Designing a minibinder for 6-carboxy-5,6,7,8-tetrahydropterin synthase

The starting design is an 84-residue minibinder that lays its first two helices against 6-carboxy-5,6,7,8-tetrahydropterin synthase, with its N-terminal loop and third helix touching nearby. All structures here are computed models, and all binding outcomes are predictions drawn from them, not measurements.

The target sequence is: MYTVRKRLEISASHRLSLSYASKCENLHGHNWIVIVWCRSKQLNPDGMVVDFAHVKRMIQEKLDHKNLNEVLSFNPTAENIAKWICDQIPQCFKVMVQESENNIAWYEEDK

The starting binder sequence is: SLMSRAELRENLAYLRRTLDFYRSQGDAEMAERAWRAFRHARRLLNLYLRVHAAGGNDDDPATRRRLVARAKREDAEEDRRRRQ

Modelled complex:
Amino acid sequence: MYTVRKRLEISASHRLSLSYASKCENLHGHNWIVIVWCRSKQLNPDGMVVDFAHVKRMIQEKLDHKNLNEVLSFNPTAENIAKWICDQIPQCFKVMVQESENNIAWYEEDK
Amino acid sequence: SLMSRAELRENLAYLRRTLDFYRSQGDAEMAERAWRAFRHARRLLNLYLRVHAAGGNDDDPATRRRLVARAKREDAEEDRRRRQ
């Protein structure tokens, strides 16, 4: 089993839809850190688990310098973003999304 | 994500290659995961193309949100039928 990880940095704004009044319902920005873990029993013909350039195109290039509410179809909590990222990449099994130094979410698939 | 038609086509091509690779290796688990991602991307692209052909605006974010939600429901409905 081969395992790789890719770290991405994203500058993006978001606001949350909540069942209660909160300042998070106002648009605000973060410097996000995203870590994607991928694994495969076999390497592809180029000797990779996943093409890191493709991962960057699917995630960073679509989200960086964006308002996440405009480019994502769901309420953009760190948890929802983590799951969405994991769903984009077949080899992905774990995603970490840090919206700030103290606010970190993980999504990990059940095996 | 609210990908453009061009972005969806690029992703679909990548997912097809990934699916074909894992099928050729006999890796059923990874082939299933690649197929689910491919199915979703294909379903969404087809919905975009139907809106475009009907004279609608598939670049409109509200339209794209509705189509993403529809694609997810149709995928889930298909999964239920396959279990029966």

Binder residues L15, M30, R33 and A34 gather around P90 in a target loop. The binder's Y22 hydrogen-bonds to target S40 and Q91, while its F21 rests along the target loop from Q42 to P45. Salt bridges join binder E7, E10 and R33 to target K62, R57 and E109, respectively.

Can Y14W with A37K be regarded as beneficial for engaging the target? Yes, the pair is predicted to be beneficial, and this design becomes the running best. In helix 1, binder Y14 lies against target D51 and H54 and hydrogen-bonds to the D51 backbone. Tryptophan gives up D51 but spreads its larger ring across H54, M58, I89 and P90. In helix 2, binder A37 only grazes target P90, whereas lysine reaches along D87, I89 and P90 and bonds to the D87 backbone. Fuller coverage around P90 probably outweighs the packing lost by binder M3 and N11, though neither mutation can be credited alone.

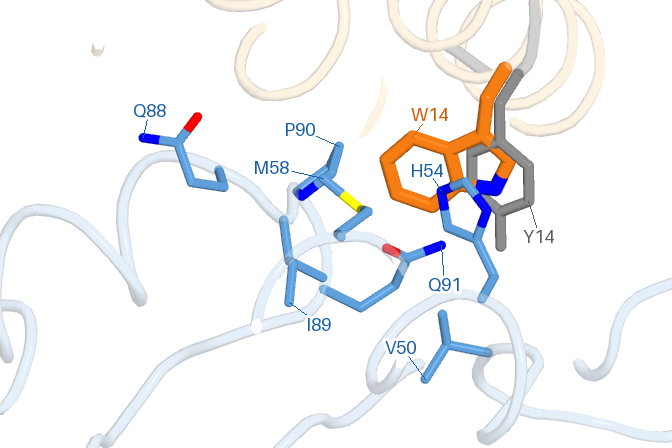
Y14W near target H54, M58, I89 and P90, with the old side chain gray, the new one orange and target residues blue. The close-ups each come from a single predicted structure, whose polar contacts are dashed; the description keeps to bonds found in a majority of the models.

True or false: combining E10Q, F21W and A34I makes a weaker binder? True, predicted binding weakens. In helix 1, neutral glutamine loses the salt bridge from binder E10 to target R57, while tryptophan at 21 trades contact with target Q42 for a hydrogen bond to the L43 backbone. Isoleucine at 34 still meets target P90, but binder L15 no longer does. Lost charge pairing or crowding around the proline could each be responsible.

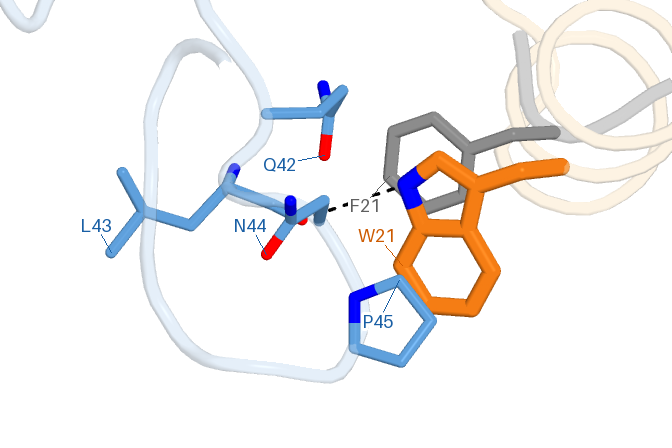
F21W beside target Q42, L43, N44 and P45.

Is it correct to say that the design with W14Y and K37M outperforms the running best? Incorrect; predicted performance is on par, so W14 and K37 stay. The restored tyrosine keeps only target H54. Methionine cannot bond to the target's D87 backbone, but it lies along D87 through P90. This suggests that tryptophan is dispensable at 14 when a long side chain fills position 37.

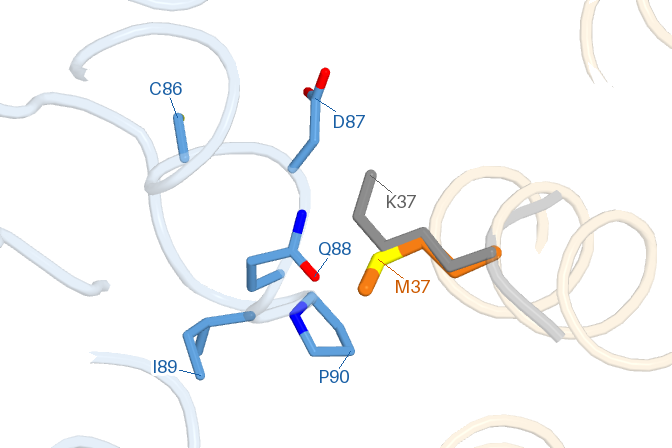
K37M beside target D87, Q88, I89 and P90.

Are L15S, Y22W and R33K together likely to harm binding? Yes, the predicted harm is large, and the model finds no reliable placement for the binder. In the running best, L15 covers target P90, Y22 bonds to target S40 and Q91, and R33 holds the target backbone at P90 and C92 while pairing with E109. Serine offers less nonpolar surface, tryptophan lacks the hydroxyl, and lysine has a smaller hydrogen-bonding head than arginine. Any of these could matter.

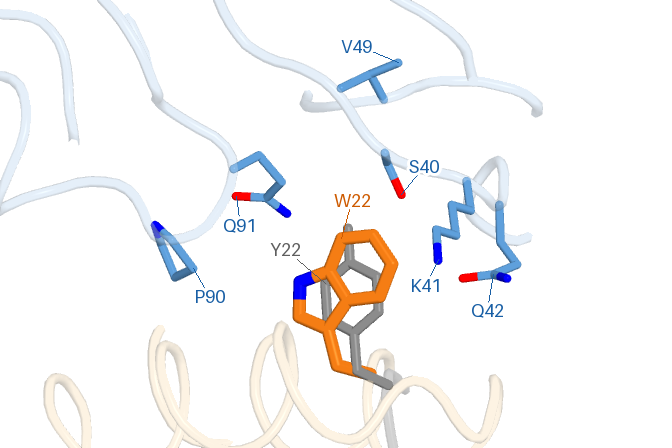
Y22W, overlaid on the earlier design's pose, near target S40, Q42, V49 and Q91.

Can K37I be regarded as beneficial? No, it is predicted to be inconsequential. Isoleucine loses lysine's hydrogen bond to the target's D87 backbone but still covers D87 through P90. Hydrocarbon contact seems able to stand in for the charged tip here.

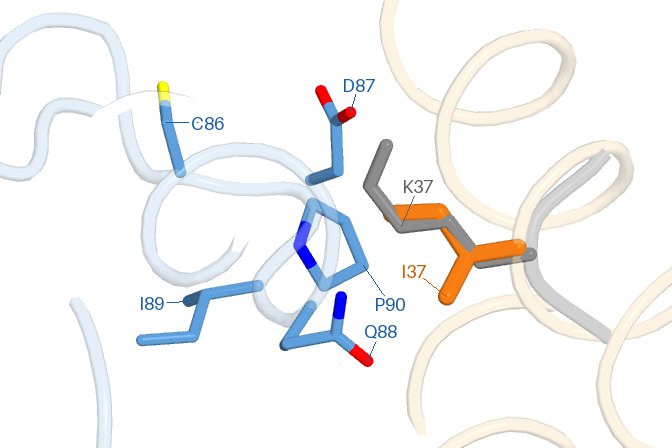
K37I alongside target residues C86 to P90.

True or false: Y22L with K37P weakens binding? True, it is predicted to become far weaker, and no dependable complex emerges. Leucine cannot make tyrosine's hydrogen bonds to target S40 and Q91. Proline lacks lysine's reach toward target D87 and, having no backbone amide hydrogen, may also disrupt helix 2. This design cannot separate those effects.

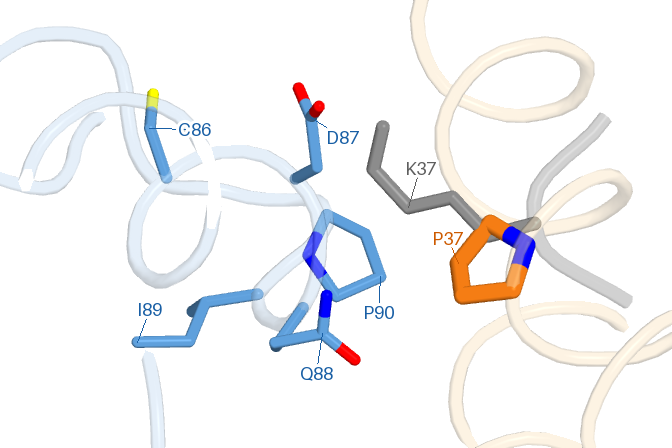
K37P near target D87, Q88, I89 and P90.

Is it correct to say that Y22L alone outperforms the running best? Incorrect; it is predicted to underperform by a wide margin, again without a trustworthy pose. This helix 1 mutation is enough for a large loss, so the previous design says little about proline. The likely cause is removal of the ring that rests on target Q91 and the hydroxyl that bonds to S40 and Q91.

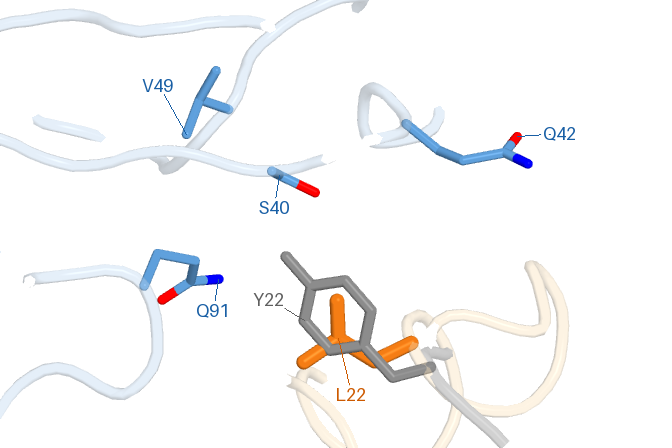
Y22L among target S40, Q42, V49 and Q91.

Is Y22R with R33S likely to be harmful? Yes, it is expected to be very harmful, leaving the binder's position uncertain. Arginine can donate hydrogen bonds, but its flexible, charged chain is probably a poor substitute for tyrosine at target S40 and Q91. Serine at 33 also looks too short to span the target's P90 and C92 backbone and E109.

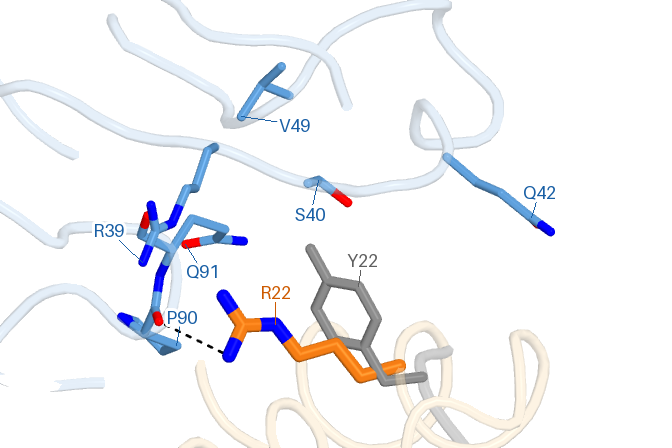
Y22R near target R39, S40, Q42 and Q91.

Can F21V be counted as beneficial for engaging the target? No, its predicted effect is negligible, and F21 stays. Valine lets go of target Q42 but retains N44 and P45, and binder Q25 gains a hydrogen bond to the target's L43 backbone. A modest nonpolar side chain apparently suffices against this loop.

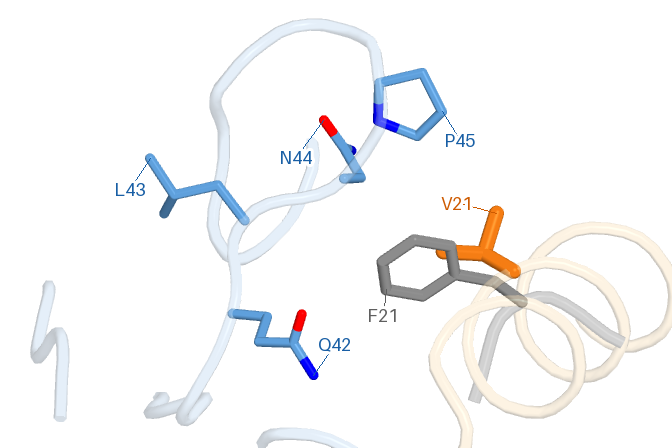
F21V along the target loop from Q42 to P45.

True or false: M3Y makes a weaker binder? False, predicted binding strengthens, and the mutation joins the running best. Methionine in the N-terminal loop only brushes target K62 and Q88. Tyrosine settles against M58, K62 and W84 and hydrogen-bonds to the M58 backbone. Binder N11 also gains a bond to target H54, although binder W14 and T18 lose some packing. An aromatic ring with a polar tip plausibly suits this patch, where nonpolar surfaces sit beside an available backbone group.

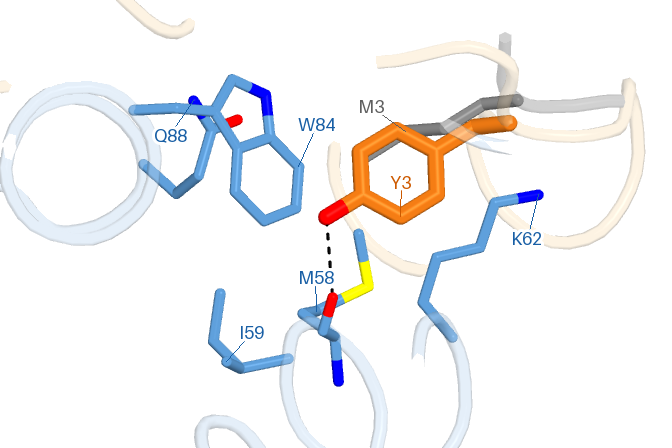
M3Y among target M58, K62, W84 and Q88.

Is it correct to say that K37L outperforms the running best? Incorrect; the two are predicted to be on par. Leucine loses both the hydrogen bond and the packing with target D87 but keeps Q88, I89 and P90, again suggesting that covering this surface matters more than charge.

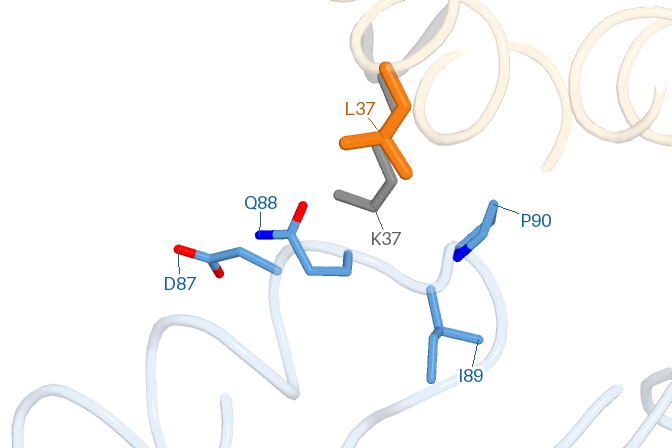
K37L beside target D87, Q88, I89 and P90.

Is Y3P with R65E likely to harm binding? Yes, the model indicates harm. Proline keeps only target K62 from tyrosine's patch, and binder S1 and L2 lose their hold on target W84 and V71. In helix 3, glutamate drops the bond from binder R65 to the target's N69 backbone and scarcely reaches S73. Either mutation may loosen this end of the interface.

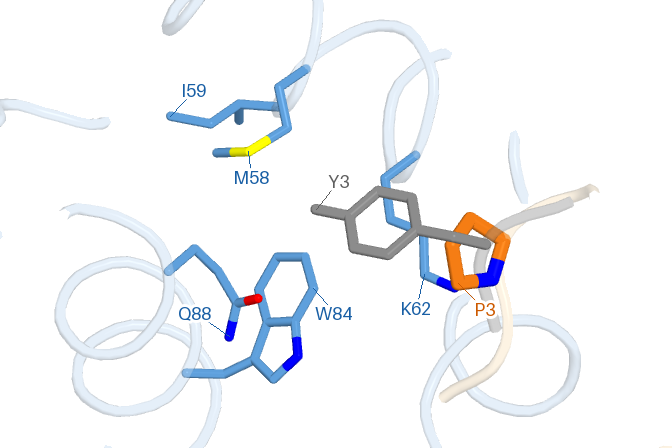
Y3P near target M58, K62 and W84.

Can R33Y be regarded as beneficial? No, it is predicted to be detrimental. From helix 2, arginine bonds to the target backbone at P90 and C92 and forms a salt bridge with E109. Tyrosine gives up all of this and leans on target K111 instead. As the only mutation, it points to a preference for a positively charged hydrogen-bond donor here.

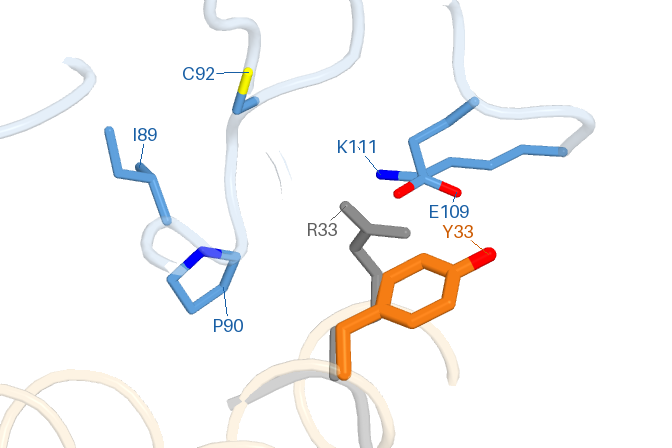
R33Y with target P90, C92, E109 and K111.

True or false: A34I with R65E weakens binding? True, the computed binding is weaker. Isoleucine touches target P90 as alanine does, but binder L15 again loses that contact, which hints at crowding. Glutamate at 65 stays against target S73 but cannot replace arginine's bond to the N69 backbone. Neither mutation is tested alone, so their shares of the loss are unknown.

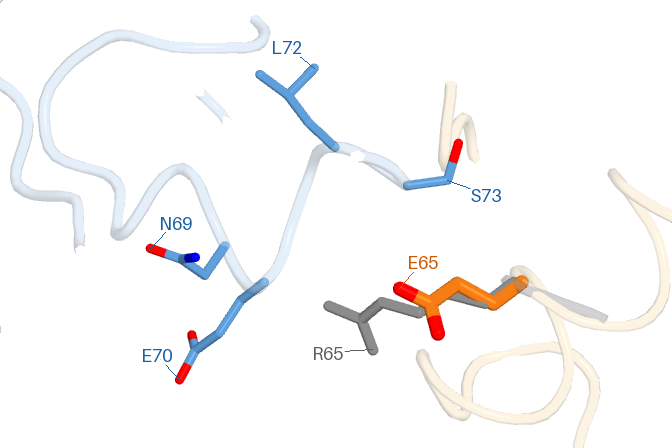
R65E near target N69, E70, L72 and S73.

Is it correct to say that the design with S1N, H52R and T63V outperforms the running best? Correct; it is predicted to bind better, and all three mutations are carried forward. Serine at the N-terminus already bonds to target S73 and touches W84. Asparagine keeps these contacts and adds a bond to the S73 backbone, while its own backbone pairs with that of target V71. Binder positions 52 in helix 2 and 63 in helix 3 have no persistent target contact before or after. A better-fastened terminus is the visible explanation, but indirect help from the other mutations remains possible.

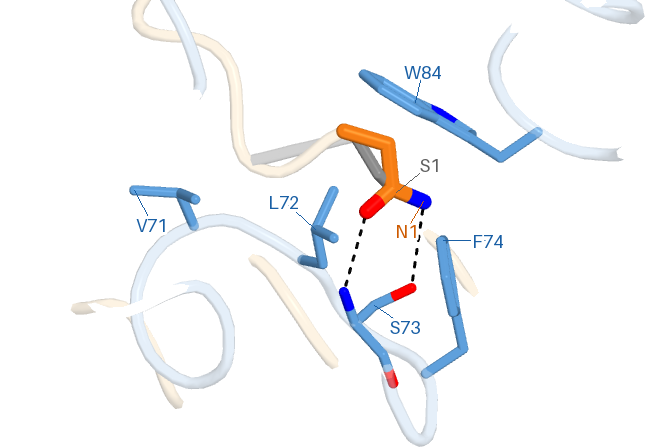
S1N beside target V71, L72, S73 and W84.

Are E7N, F21L and R33K together likely to be harmful? Yes, the predicted loss is large, and the binder shifts on the target. In helix 1, asparagine at 7 swaps the salt bridge with target K62 for a hydrogen bond to E61, and leucine at 21 keeps only target N44 and P45. Lysine at 33 retains bonds to target P90 and E109 but loses C92. Binder N1 also loses its bonds to target V71 and S73. Since valine is tolerated at 21, the other two mutations are the likelier causes, though neither is isolated.

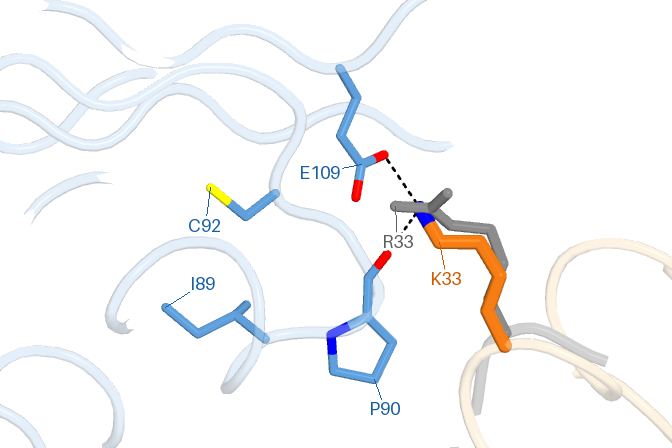
R33K with target I89, P90, C92 and E109.

Can K37I be regarded as beneficial in the current running best? No, it is again predicted to be inconsequential, and lysine stays. Isoleucine releases target D87 while still covering Q88, I89 and P90, so the hydrogen bond to D87 appears optional here too.

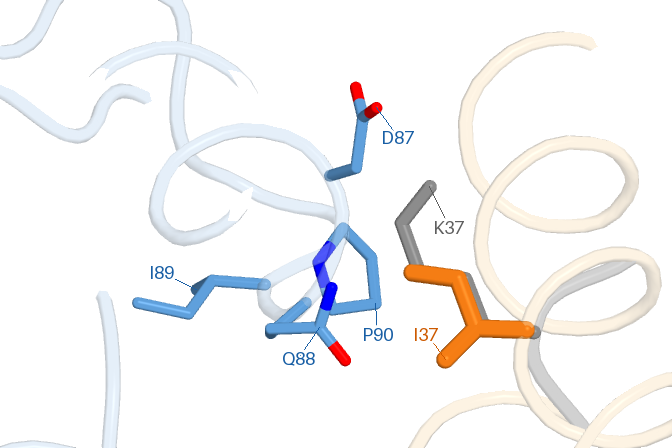
K37I near target D87, Q88, I89 and P90.

True or false: combining E10K, K37R and R65Q makes a weaker binder? True, it is modelled as weaker. Lysine at 10 finds a salt bridge with target E61 but puts a positive charge beside R57, glutamate's former partner. Glutamine at 65 loses arginine's bonds to the target backbone at N69 and L72, and binder Y3 loses its hold on target M58. Arginine at 37 keeps the bond to target D87 and adds a salt bridge with E109, but the gains apparently fail to offset the losses.

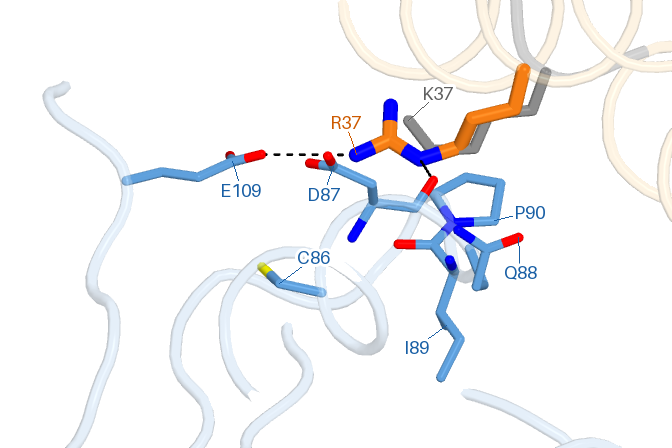
K37R near target D87, I89, P90 and E109.

Is it correct to say that V68Q outperforms the running best? Incorrect; it is predicted to underperform. Both valine and glutamine at this helix 3 position only skim target S73, so the contacts do not explain the result.

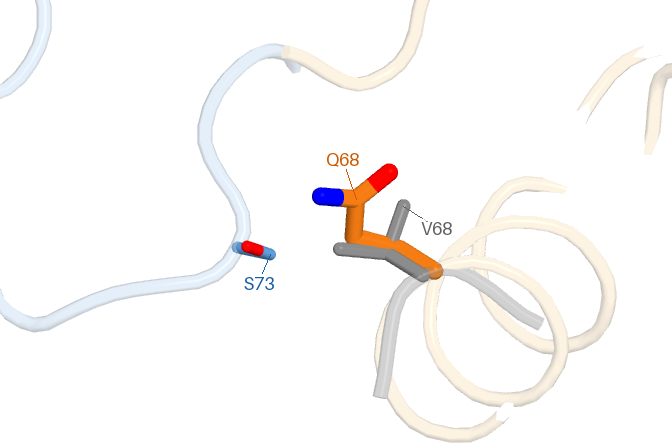
V68Q near target S73.

The best design overall carries S1N, M3Y, Y14W, A37K, H52R and T63V. It is predicted to bind far better than the starting design, and its interface is modelled with confidence.

Its sequence is: NLYSRAELRENLAWLRRTLDFYRSQGDAEMAERAWRKFRHARRLLNLYLRVRAAGGNDDDPAVRRRLVARAKREDAEEDRRRRQ

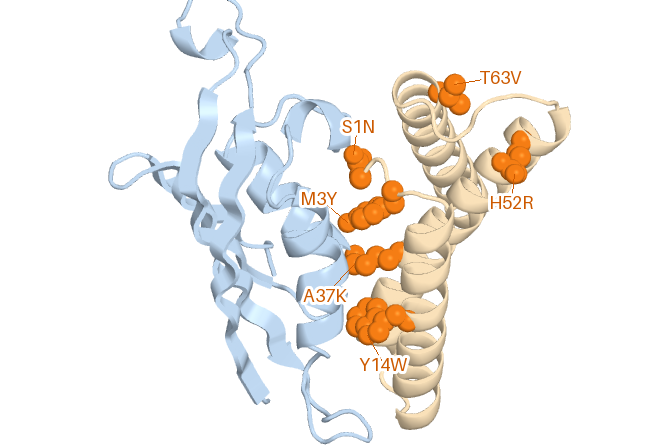
The whole final complex, with the target pale blue, the binder pale orange and side chains that differ from the start as orange spheres.

The predictions favor a binder that keeps two polar anchors: tyrosine at 22 for target S40 and Q91, and arginine at 33 for the target's P90 and C92 backbone and E109. Around target P90, they favor nonpolar cover from binder L15, M30 and a small A34, with an aromatic ring at 14 and a sizable side chain at 37. Lysine, methionine, isoleucine and leucine all serve at 37, and either phenylalanine or valine serves at 21.

At the binder's N-terminus, the predictions favor tyrosine at 3 against target M58, K62 and W84 and, less certainly, asparagine at 1 for hydrogen bonds with target V71 and S73. They argue against Y22L, R33Y and V68Q individually. On the weaker evidence of combined mutations, they also favor avoiding proline at 3 and bulk at 34, keeping binder E7 and E10 opposite target K62 and R57, and retaining binder R65 for the target backbone at N69 and L72.